# Mutating a nanobody against the phosphocarrier protein HPr

The target was HPr from Mycoplasmatota: MKEATFSIHYPYGMHARPATVLVAKANTFKSRITLTYRGNAVNMKSIMGVMSQGIPAKTPFKVAAEGVDEEAAILAIAGAIEDINSNL

The starting binder was a 124-residue nanobody: QVQLQESGGGLVQAGGSLRLSCAASGRDFSKMVMGWFRQAPGKEREFVAAISSSGGSTYDADSVKGRFAISRDNAKNTVYLQMNSLKPEDTAVYYCAALDRSSGGSGGDHEFYWGQGTQVTVSS

Computed backbone of the complex, before any changes:
């Protein structure tokens, strides 16, 4: 299992636009990917799960990947988050 | 602080091969997950391949599976992307990327580094 902590700097936080991008990236990997915020874990491959968390801007959340491609999944999600945060 | 410098890009005919290199400067290269991304004009940057810190596990995006091979040489602080059977749709700027070791309990964002990019152009 690999995990890392991230934040979204988009002013509305984990809203439809960043959530759509991240869910799409997560769905390209075979690993189980879990997003945890304030102790609530959701499937990061589910747009409804991710958006239901209501994560505010610049607020930490944890992404965990478990499976054969877990390191690639975390790297790709990290890259997508960096791009989201750079293109505000 | 880690700096990444790609090399080996250029113009190649469809069906041809190129080998990209990415030299990392700084410390802790052997603890980093390394990878390659690419960005075609007008498109978002996409994941291409990743390699574990030990080099024991590699992953390729479906679009390049069987054609590209990522490898690393921790003694030289270098990661490579061997690209075979190149297609015009592989034309893009290729970026080396590094993610500092992921672990539970870390606060804030992880250290993520981009290279400056190297152009690969595949002509038909």
């Amino acid at each position: 299992m690999k995990e890392a902590t991230f934040s979204i700097h988009y002013p509305y936080g984990m809203h439809a636009r960043p959530a759509t991008v991240l869910v799409a990236k997560a769905n390209t990997f075979k690993s189980r990917i879990t997003l945890t915020y304030r102790g609530n874990a959701v499937n990061m491959k589910s747009i409804m799960g991710v958006m239901s968390q209501g994560i505010p801007a610049k607020t930490p959340f944890k992404v965990a990947a478990e499976g054969v491609d877990e390191e690639a999944a975390i790297l790709a999600i990290a890259g997508a988050i960096e791009d989201i945060n750079s293109n505000l | 602080q880690v700096q990444l410098q790609e090399s080996g890009g250029g113009l190649v005919q469809a069906g041809g091969s190129l080998r990209l290199s990415c030299a990392a400067s700084g410390r802790d290269f052997s603890k980093m997950v390394m990878g390659w991304f690419r960005q075609a004009p007008g498109k978002e940057r996409e994941f291409v391949a990743a390699i574990s810190s030990s080099g024991g596990s590699t992953y390729d995006a479906d679009s390049v599976k069987g054609r590209f091979a990522i490898s690393r040489d921790n003694a030289k602080n270098t990661v490579y992307l061997q690209m075979n059977s190149l297609k015009p749709e592989d034309t893009a700027v290729y970026y080396c990327a590094a993610l500092d070791r992921s672990s539970g309990g870390s606060g804030g964002d992880h250290e993520f580094y981009w290279g400056q990019g190297t152009q690969v152009t595949v002509s038909s």

Residues are numbered sequentially along each chain, without an antibody numbering scheme. Every structure and binding change here was computed, and none was measured.

The site centered on a target helix running from E71 to D83, flanked by F29, loop residue D69 and a strand containing A4. Its exposed face offered L75 and the small A72, A76, A78 and G79. The nanobody covered it with framework residues F37, F47 and W114 and with all three CDR loops, while its R45 formed a salt bridge with target D83.

Each candidate was compared with the parent sequence, the best design up to that point. All mutations were in the binder.

## Candidate 1: S106G

S106, in CDR3, only grazed target T5. The S106G mutant was predicted to preserve binding, and the parent sequence stayed. Glycine made no lasting contact, so the serine had probably contributed little.

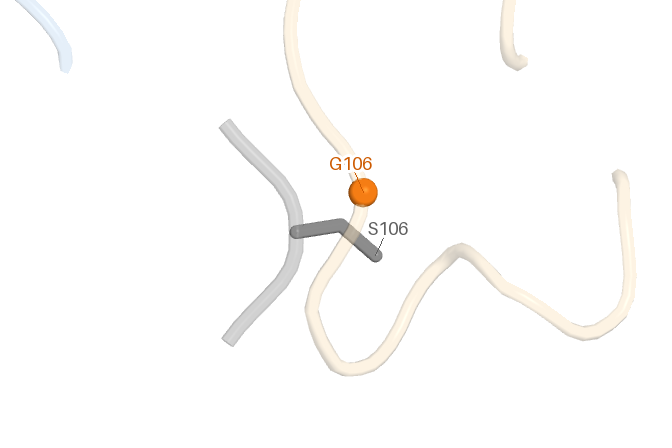
S106G, with no target residue near enough to draw; close-ups show old side chains in gray, new ones in orange and target residues in blue. Here and below, any dashes link polar atoms that lie close in one sampled model; the description keeps to bonds found in a majority of the models.

## Candidate 2: S102N

S102, also in CDR3, had no consistent contact with the target. S102N probably made no difference to binding and was not kept. Asparagine stayed off the target too, and a new backbone hydrogen bond between binder H110 and target T5 brought no evident benefit.

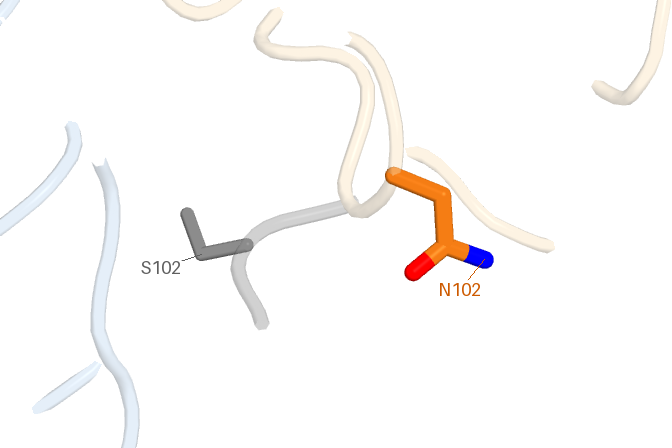
S102N, with the old binder overlaid on the new pose and no target residue in range.

## Candidate 3: S52K, L99I, S103K and D109H

S52 in CDR2 brushed target E71. In CDR3, L99 lay against target I74 and L75, S103 was free, and D109 skimmed F6, S7, H9 and N85.

The predicted effect was highly unfavorable, and the set was dropped. No reliable complex emerged. The added positive charge or the altered branching at 99 could have been responsible, but their effects could not be separated.

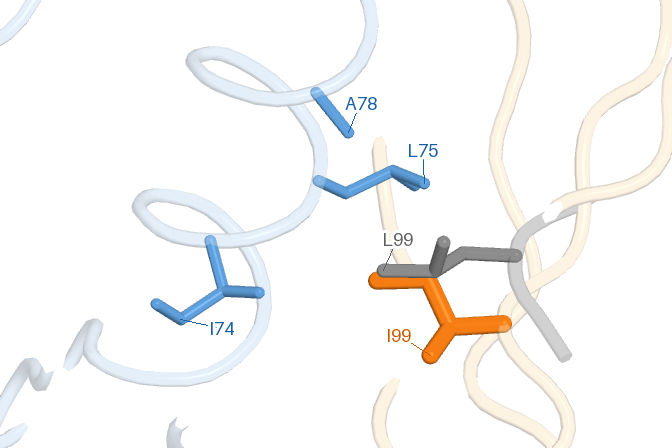
L99I beside target I74, L75 and A78.

## Candidate 4: H110K

H110 in CDR3 rested on A4 of the target strand. Carrying H110K, the nanobody was predicted to be a much weaker binder, so histidine stayed. The variant could not be placed with any certainty. A flat ring may cover the alanine better than a flexible, charged chain, particularly with the target's own K2 nearby.

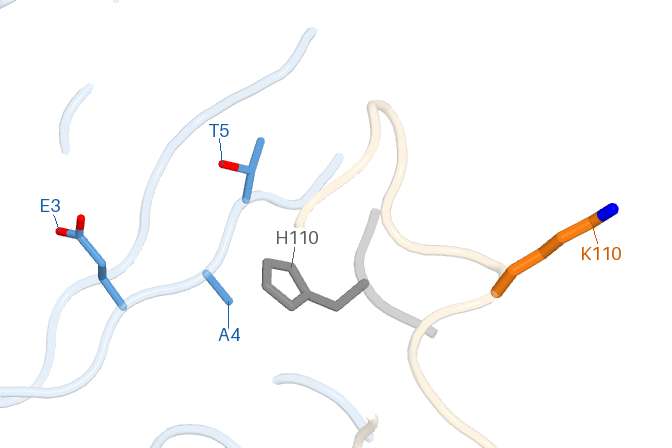
H110K overlaid on the parent's pose, with target E3, A4 and T5.

## Candidate 5: V33H

V33 in CDR1 sat against target E71 and L75. With V33H, the modelled complex appeared far less stable, and the mutation was discarded. There was no trustworthy pose to inspect, but a polar ring was plausibly a poor substitute for an aliphatic side chain beside leucine.

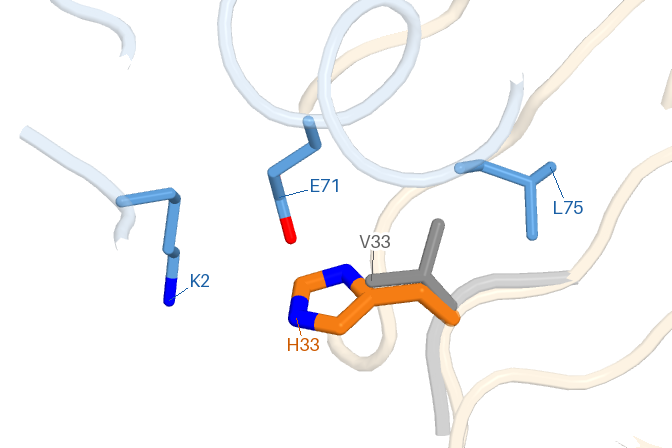
V33H overlaid on the parent's pose, with target K2, E71 and L75.

## Candidate 6: M34F

The neighboring M34 had only a glancing contact with target L75. The M34F mutant was expected to bind about as well as the parent sequence, which was retained. Phenylalanine stayed just as marginal, probably because this position usually points into the nanobody's core.

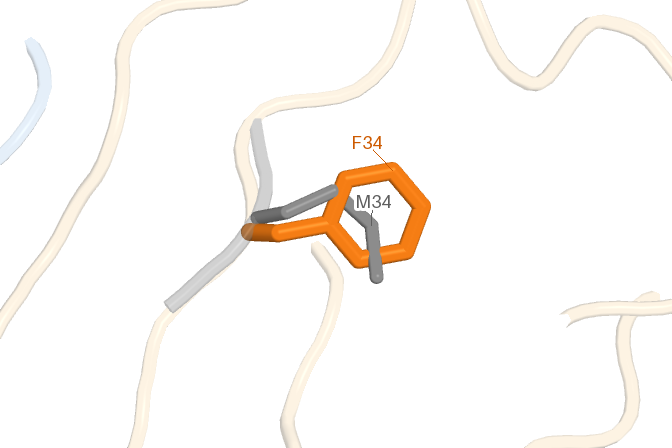
M34F, with no target residue near enough to draw.

## Candidate 7: V33I

V33, in contact with target E71 and L75, was lengthened by one carbon. V33I was predicted to improve binding and became the new parent sequence.

Isoleucine kept the same partners, probably filling the space more fully while remaining nonpolar and branched. The wider interface shifted too: binder E44 formed a salt bridge with target K25, the R45 backbone hydrogen-bonded to that lysine, and D109 settled against target S7. Meanwhile binder F37, F47 and L99 lost their packing with G79, A76 and L75, respectively, so the gain may not have been purely local.

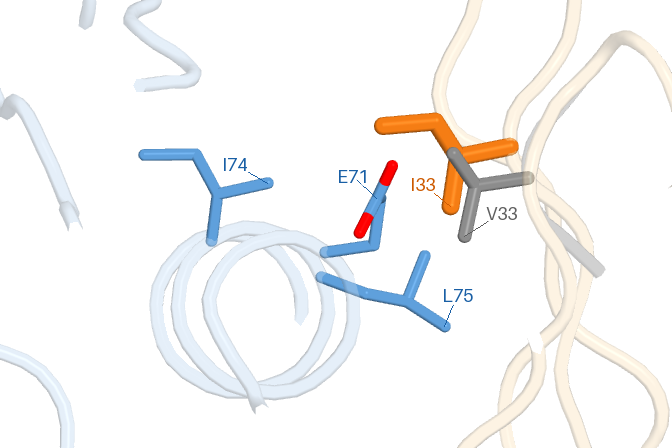
V33I beside target E71, I74 and L75.

## Candidate 8: H110Y

In this parent sequence, H110 covered target A4 and hydrogen-bonded to the backbone of T5. The computed effect of H110Y was neutral, and it was not adopted.

Tyrosine still covered A4 but lost the T5 bonds. The links to target K25 also went, while binder F37 and F47 regained G79 and A76, and Y59 bonded to the backbone of target T28. These changes may have balanced out, with either ring adequate over A4.

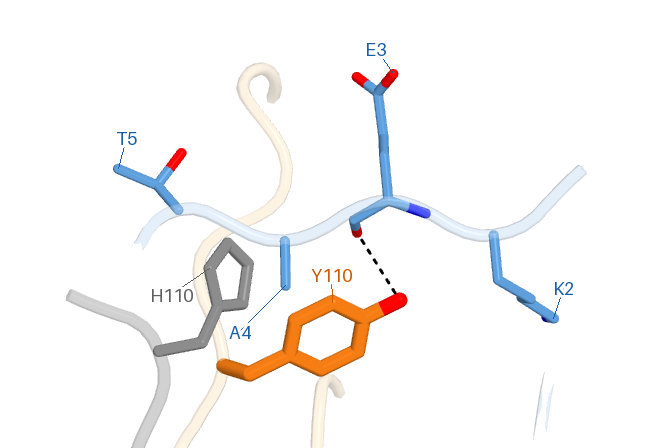
H110Y beside target K2, E3, A4 and T5.

## Candidate 9: L99Y

L99 now nestled against target I74 and A78. With L99Y, the nanobody was expected to bind far more weakly, so leucine remained. No dependable binding mode was found, suggesting that the space beside the helix could not take a large ring tipped with a hydroxyl.

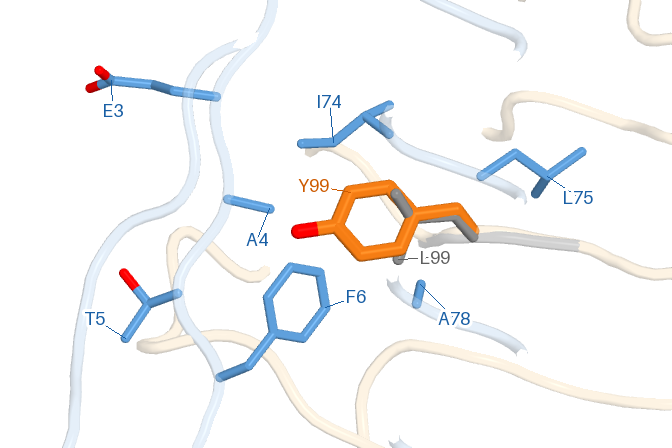
L99Y overlaid on the parent's pose, with target residues including F6, I74, L75 and A78.

## Candidate 10: F112W

F112 in CDR3 lay across target L75, A78, G79 and E82. The predicted complex looked much less stable with F112W, which was rejected. Its geometry was too uncertain to read contacts from. Alanine and glycine leave a shallow hollow on a helix, and tryptophan's double ring may have been too large for it.

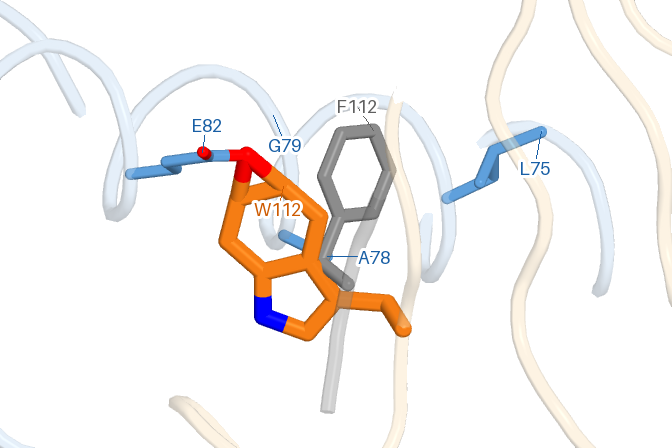
F112W beside target L75, A78, G79 and E82.

## Candidate 11: I33V, L99F, D109T and F112D

I33 touched target E71 and L75, L99 touched I74 and A78, and F112 spanned L75 to E82. D109 lay against target F6 and S7 and hydrogen-bonded to the latter.

This mutant's predicted binding was sharply diminished, and the parent sequence stood. No credible pose resulted. Besides undoing V33I, the set put a ring at 99 and an acid near target E82, and any of its changes could have contributed.

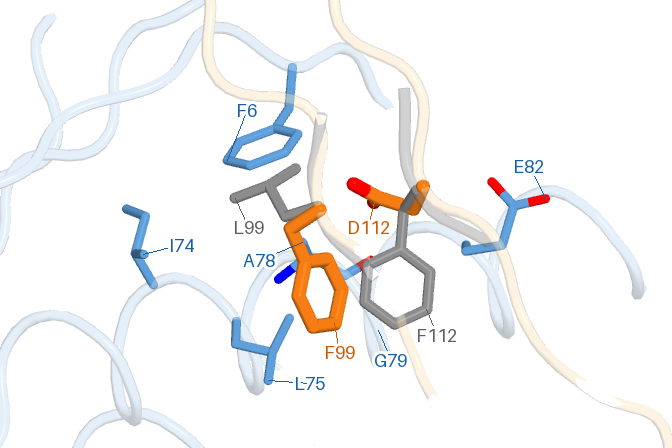
F112D and L99F overlaid on the parent's pose, with target residues including I74, L75, A78 and E82.

## Candidate 12: Y59V

Y59 in CDR2 leaned on target D69 and A72 and hydrogen-bonded to D69. Y59V was predicted to impair binding and was set aside.

Valine still touched both residues but could not form the hydrogen bond. Binder F47 and L99 recovered some packing, while E44, R101 and D109 lost contacts with target K25, E3 and F6, respectively. Tyrosine's reach and hydroxyl likely suited this partly polar edge.

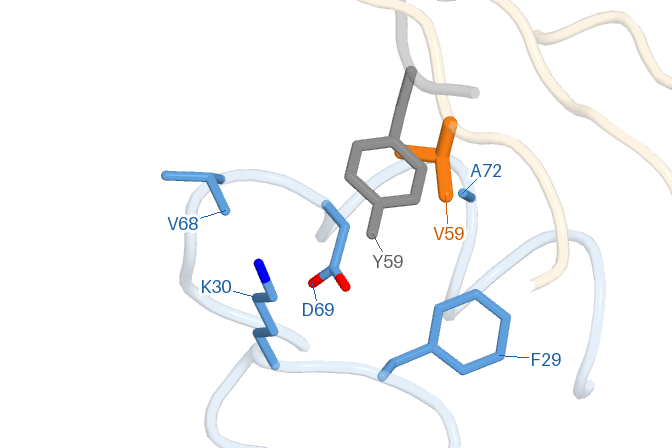
Y59V beside target F29, K30, V68, D69 and A72.

## Candidate 13: S102L, S106G, G107P and H110Y

Among these CDR3 residues, S102 and S106 had no regular target partner, G107 grazed target P60, and H110 met A4 and T5. The computed effect was favorable, and all four mutations entered the parent sequence.

L102, G106 and P107 made no sustained target contact. Y110 covered A4, and binder G108 took up a backbone hydrogen bond with T5. F37 and F47 regained target G79 and A76 as the K25 links disappeared. Proline may have shaped the loop to meet the strand, but no single mutation can be credited: S106G and H110Y had each been neutral alone, and the other two were not isolated.

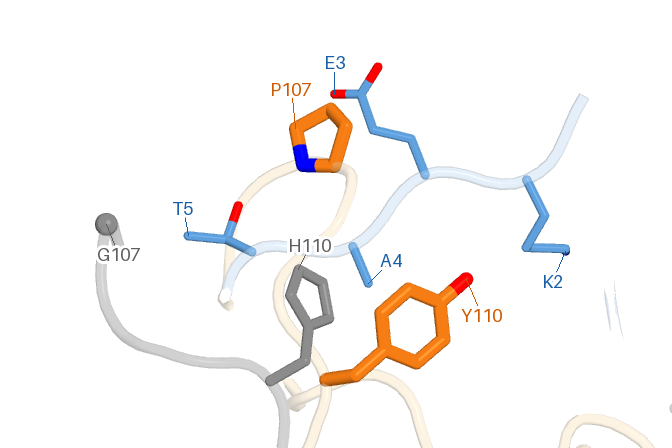
H110Y and G107P with target K2, E3, A4 and T5.

## Candidate 14: Y110R

Y110 rested on target A4. Carrying Y110R, the design was predicted to be a weaker binder, and tyrosine was kept.

Arginine left A4 for target F6 and a salt bridge with E82, and binder G108 lost its bond to T5. The new charge pair apparently did not make up for the loosened hold on the strand. As with lysine, a long cation seemed a poor replacement for a ring.

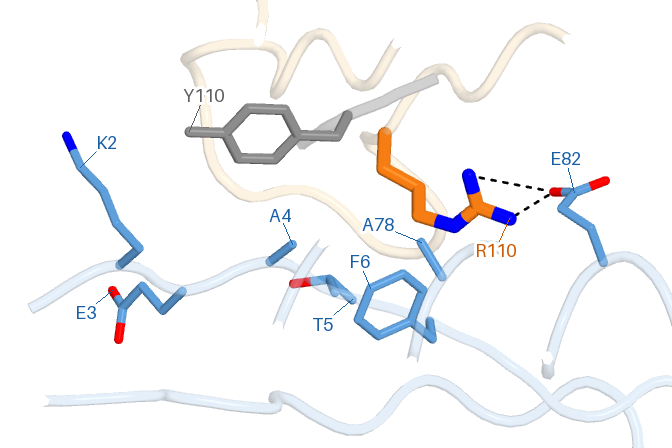
Y110R with target residues including A4, T5, F6 and E82.

## Candidate 15: K31R, D100L, S103P and F112L

K31 in CDR1 and D100 and S103 in CDR3 had no persistent target contacts, whereas F112 covered L75, A78, G79 and E82. The modelled complex appeared about as stable as before, and the parent sequence was unchanged.

R31, L100 and P103 remained uninvolved, and L112 reached only A78 and E82. Binder F47 picked up target L75 and W114 gained packing and a hydrogen bond with E82, although F37 lost A76 and Y59 lost its packing with D69. Neighbors may have compensated for the smaller leucine, at least in this combination.

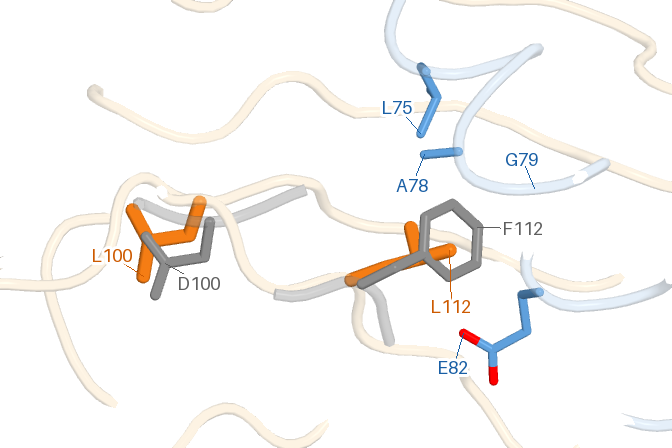
F112L and D100L with target L75, A78, G79 and E82.

## Candidate 16: S53A

S53 in CDR2 hydrogen-bonded to target E71 through its backbone. The S53A mutant was predicted to retain similar binding and was not carried forward. Alanine made the same backbone bond, so the serine hydroxyl seemed dispensable.

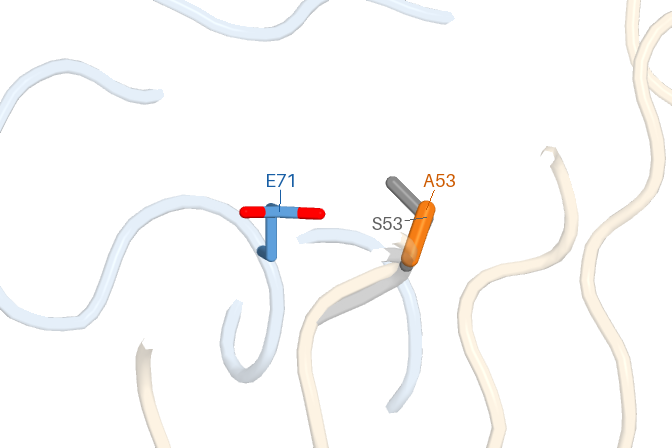
S53A beside target E71.

## Candidate 17: A50G, S52T, L99D and Y110E

In CDR2, A50 met target A72 and S52 brushed E71. L99 now only skimmed target I74, L75 and A78, while Y110 covered A4.

Together, the mutations were predicted to impair binding severely, and none was kept. The model found no convincing arrangement. Removing a methyl group and bringing acids up to nonpolar surfaces were both plausible causes, though neither was tested alone.

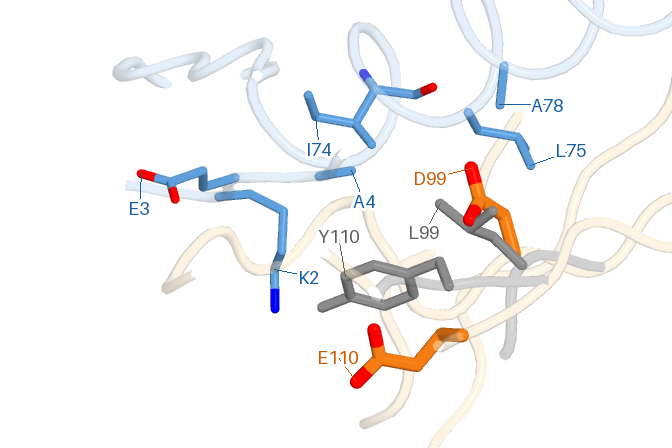
L99D and Y110E overlaid on the parent's pose, with target residues including A4, I74, L75 and A78.

## Candidate 18: S53V

S53, whose backbone bonded to target E71, was replaced with a branched, nonpolar residue. The predicted effect of S53V was favorable, and it joined the parent sequence.

Valine kept that bond and added no contact, so the contacts did not explain the gain. Its branching might have steadied CDR2 in a way that serine and alanine did not.

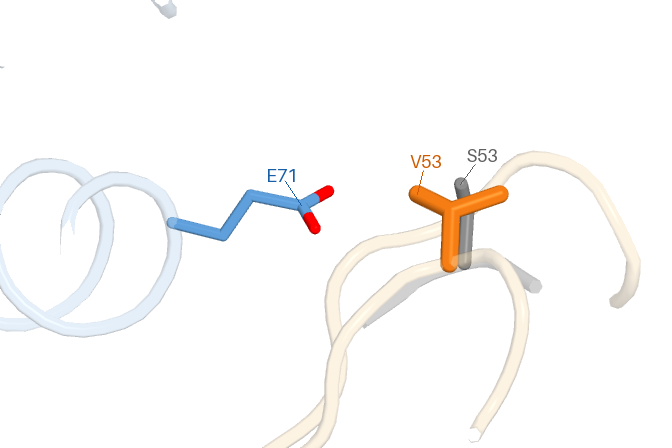
S53V beside target E71.

## Candidate 19: I33Y, G108F, D109S and F112E

I33 touched target K2, E71 and L75. G108 shared a backbone hydrogen bond with target T5, D109 grazed T5, and F112 lay across L75 to E82.

With these mutations, the nanobody was expected to be a far weaker binder, and the parent sequence was retained. No well-defined complex formed in the model. A ring at 33, bulk at 108 and an acid facing target E82 were all possible liabilities.

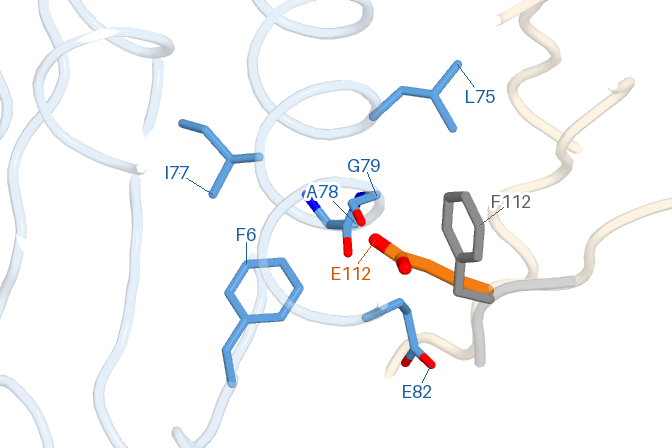
F112E overlaid on the parent's pose, with target residues including L75, A78, G79 and E82.

## The best design and what HPr wants

Candidate 18 was the best overall, carrying V33I, S53V, S102L, S106G, G107P and H110Y. It had a confidently modelled interface and was predicted to bind far better than the starting nanobody.

Its sequence was: QVQLQESGGGLVQAGGSLRLSCAASGRDFSKMIMGWFRQAPGKEREFVAAISVSGGSTYDADSVKGRFAISRDNAKNTVYLQMNSLKPEDTAVYYCAALDRLSGGGPGDYEFYWGQGTQVTVSS

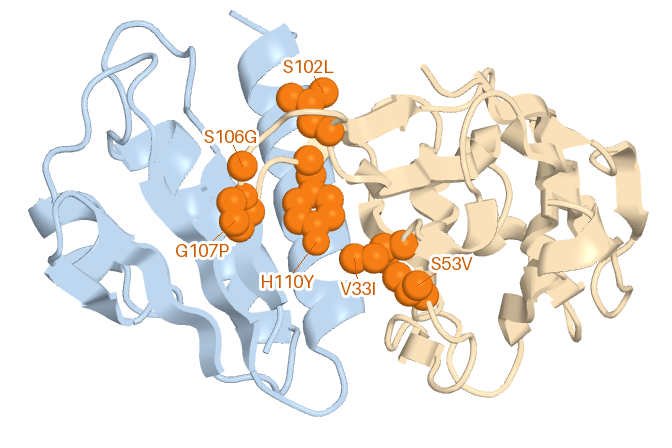
The final complex, with the target in pale blue, the binder in pale orange and side chains that differ from the start as orange spheres.

The predictions favored closely fitted nonpolar cover for the target helix. That meant isoleucine at binder position 33 against L75, leucine at 99 near I74, and phenylalanine at 112 over A78 and G79, where leucine was tolerated in one combination. Binder F37, F47 and W114 completed the cover and R45 paired with target D83, although these four were never varied.

At the edges, the models preferred tyrosine over valine at 59, near target D69, and a histidine or tyrosine ring at 110, over A4. Valine was favored at 53, where the backbone bonded to target E71. The best design also held target T5 through the backbone of G108.

The substitutions to avoid, by these predictions, were histidine at 33, tyrosine at 99, tryptophan at 112, and lysine or arginine at 110. Acids at 99, 110 or 112 were suspect too, though they appeared only alongside other mutations.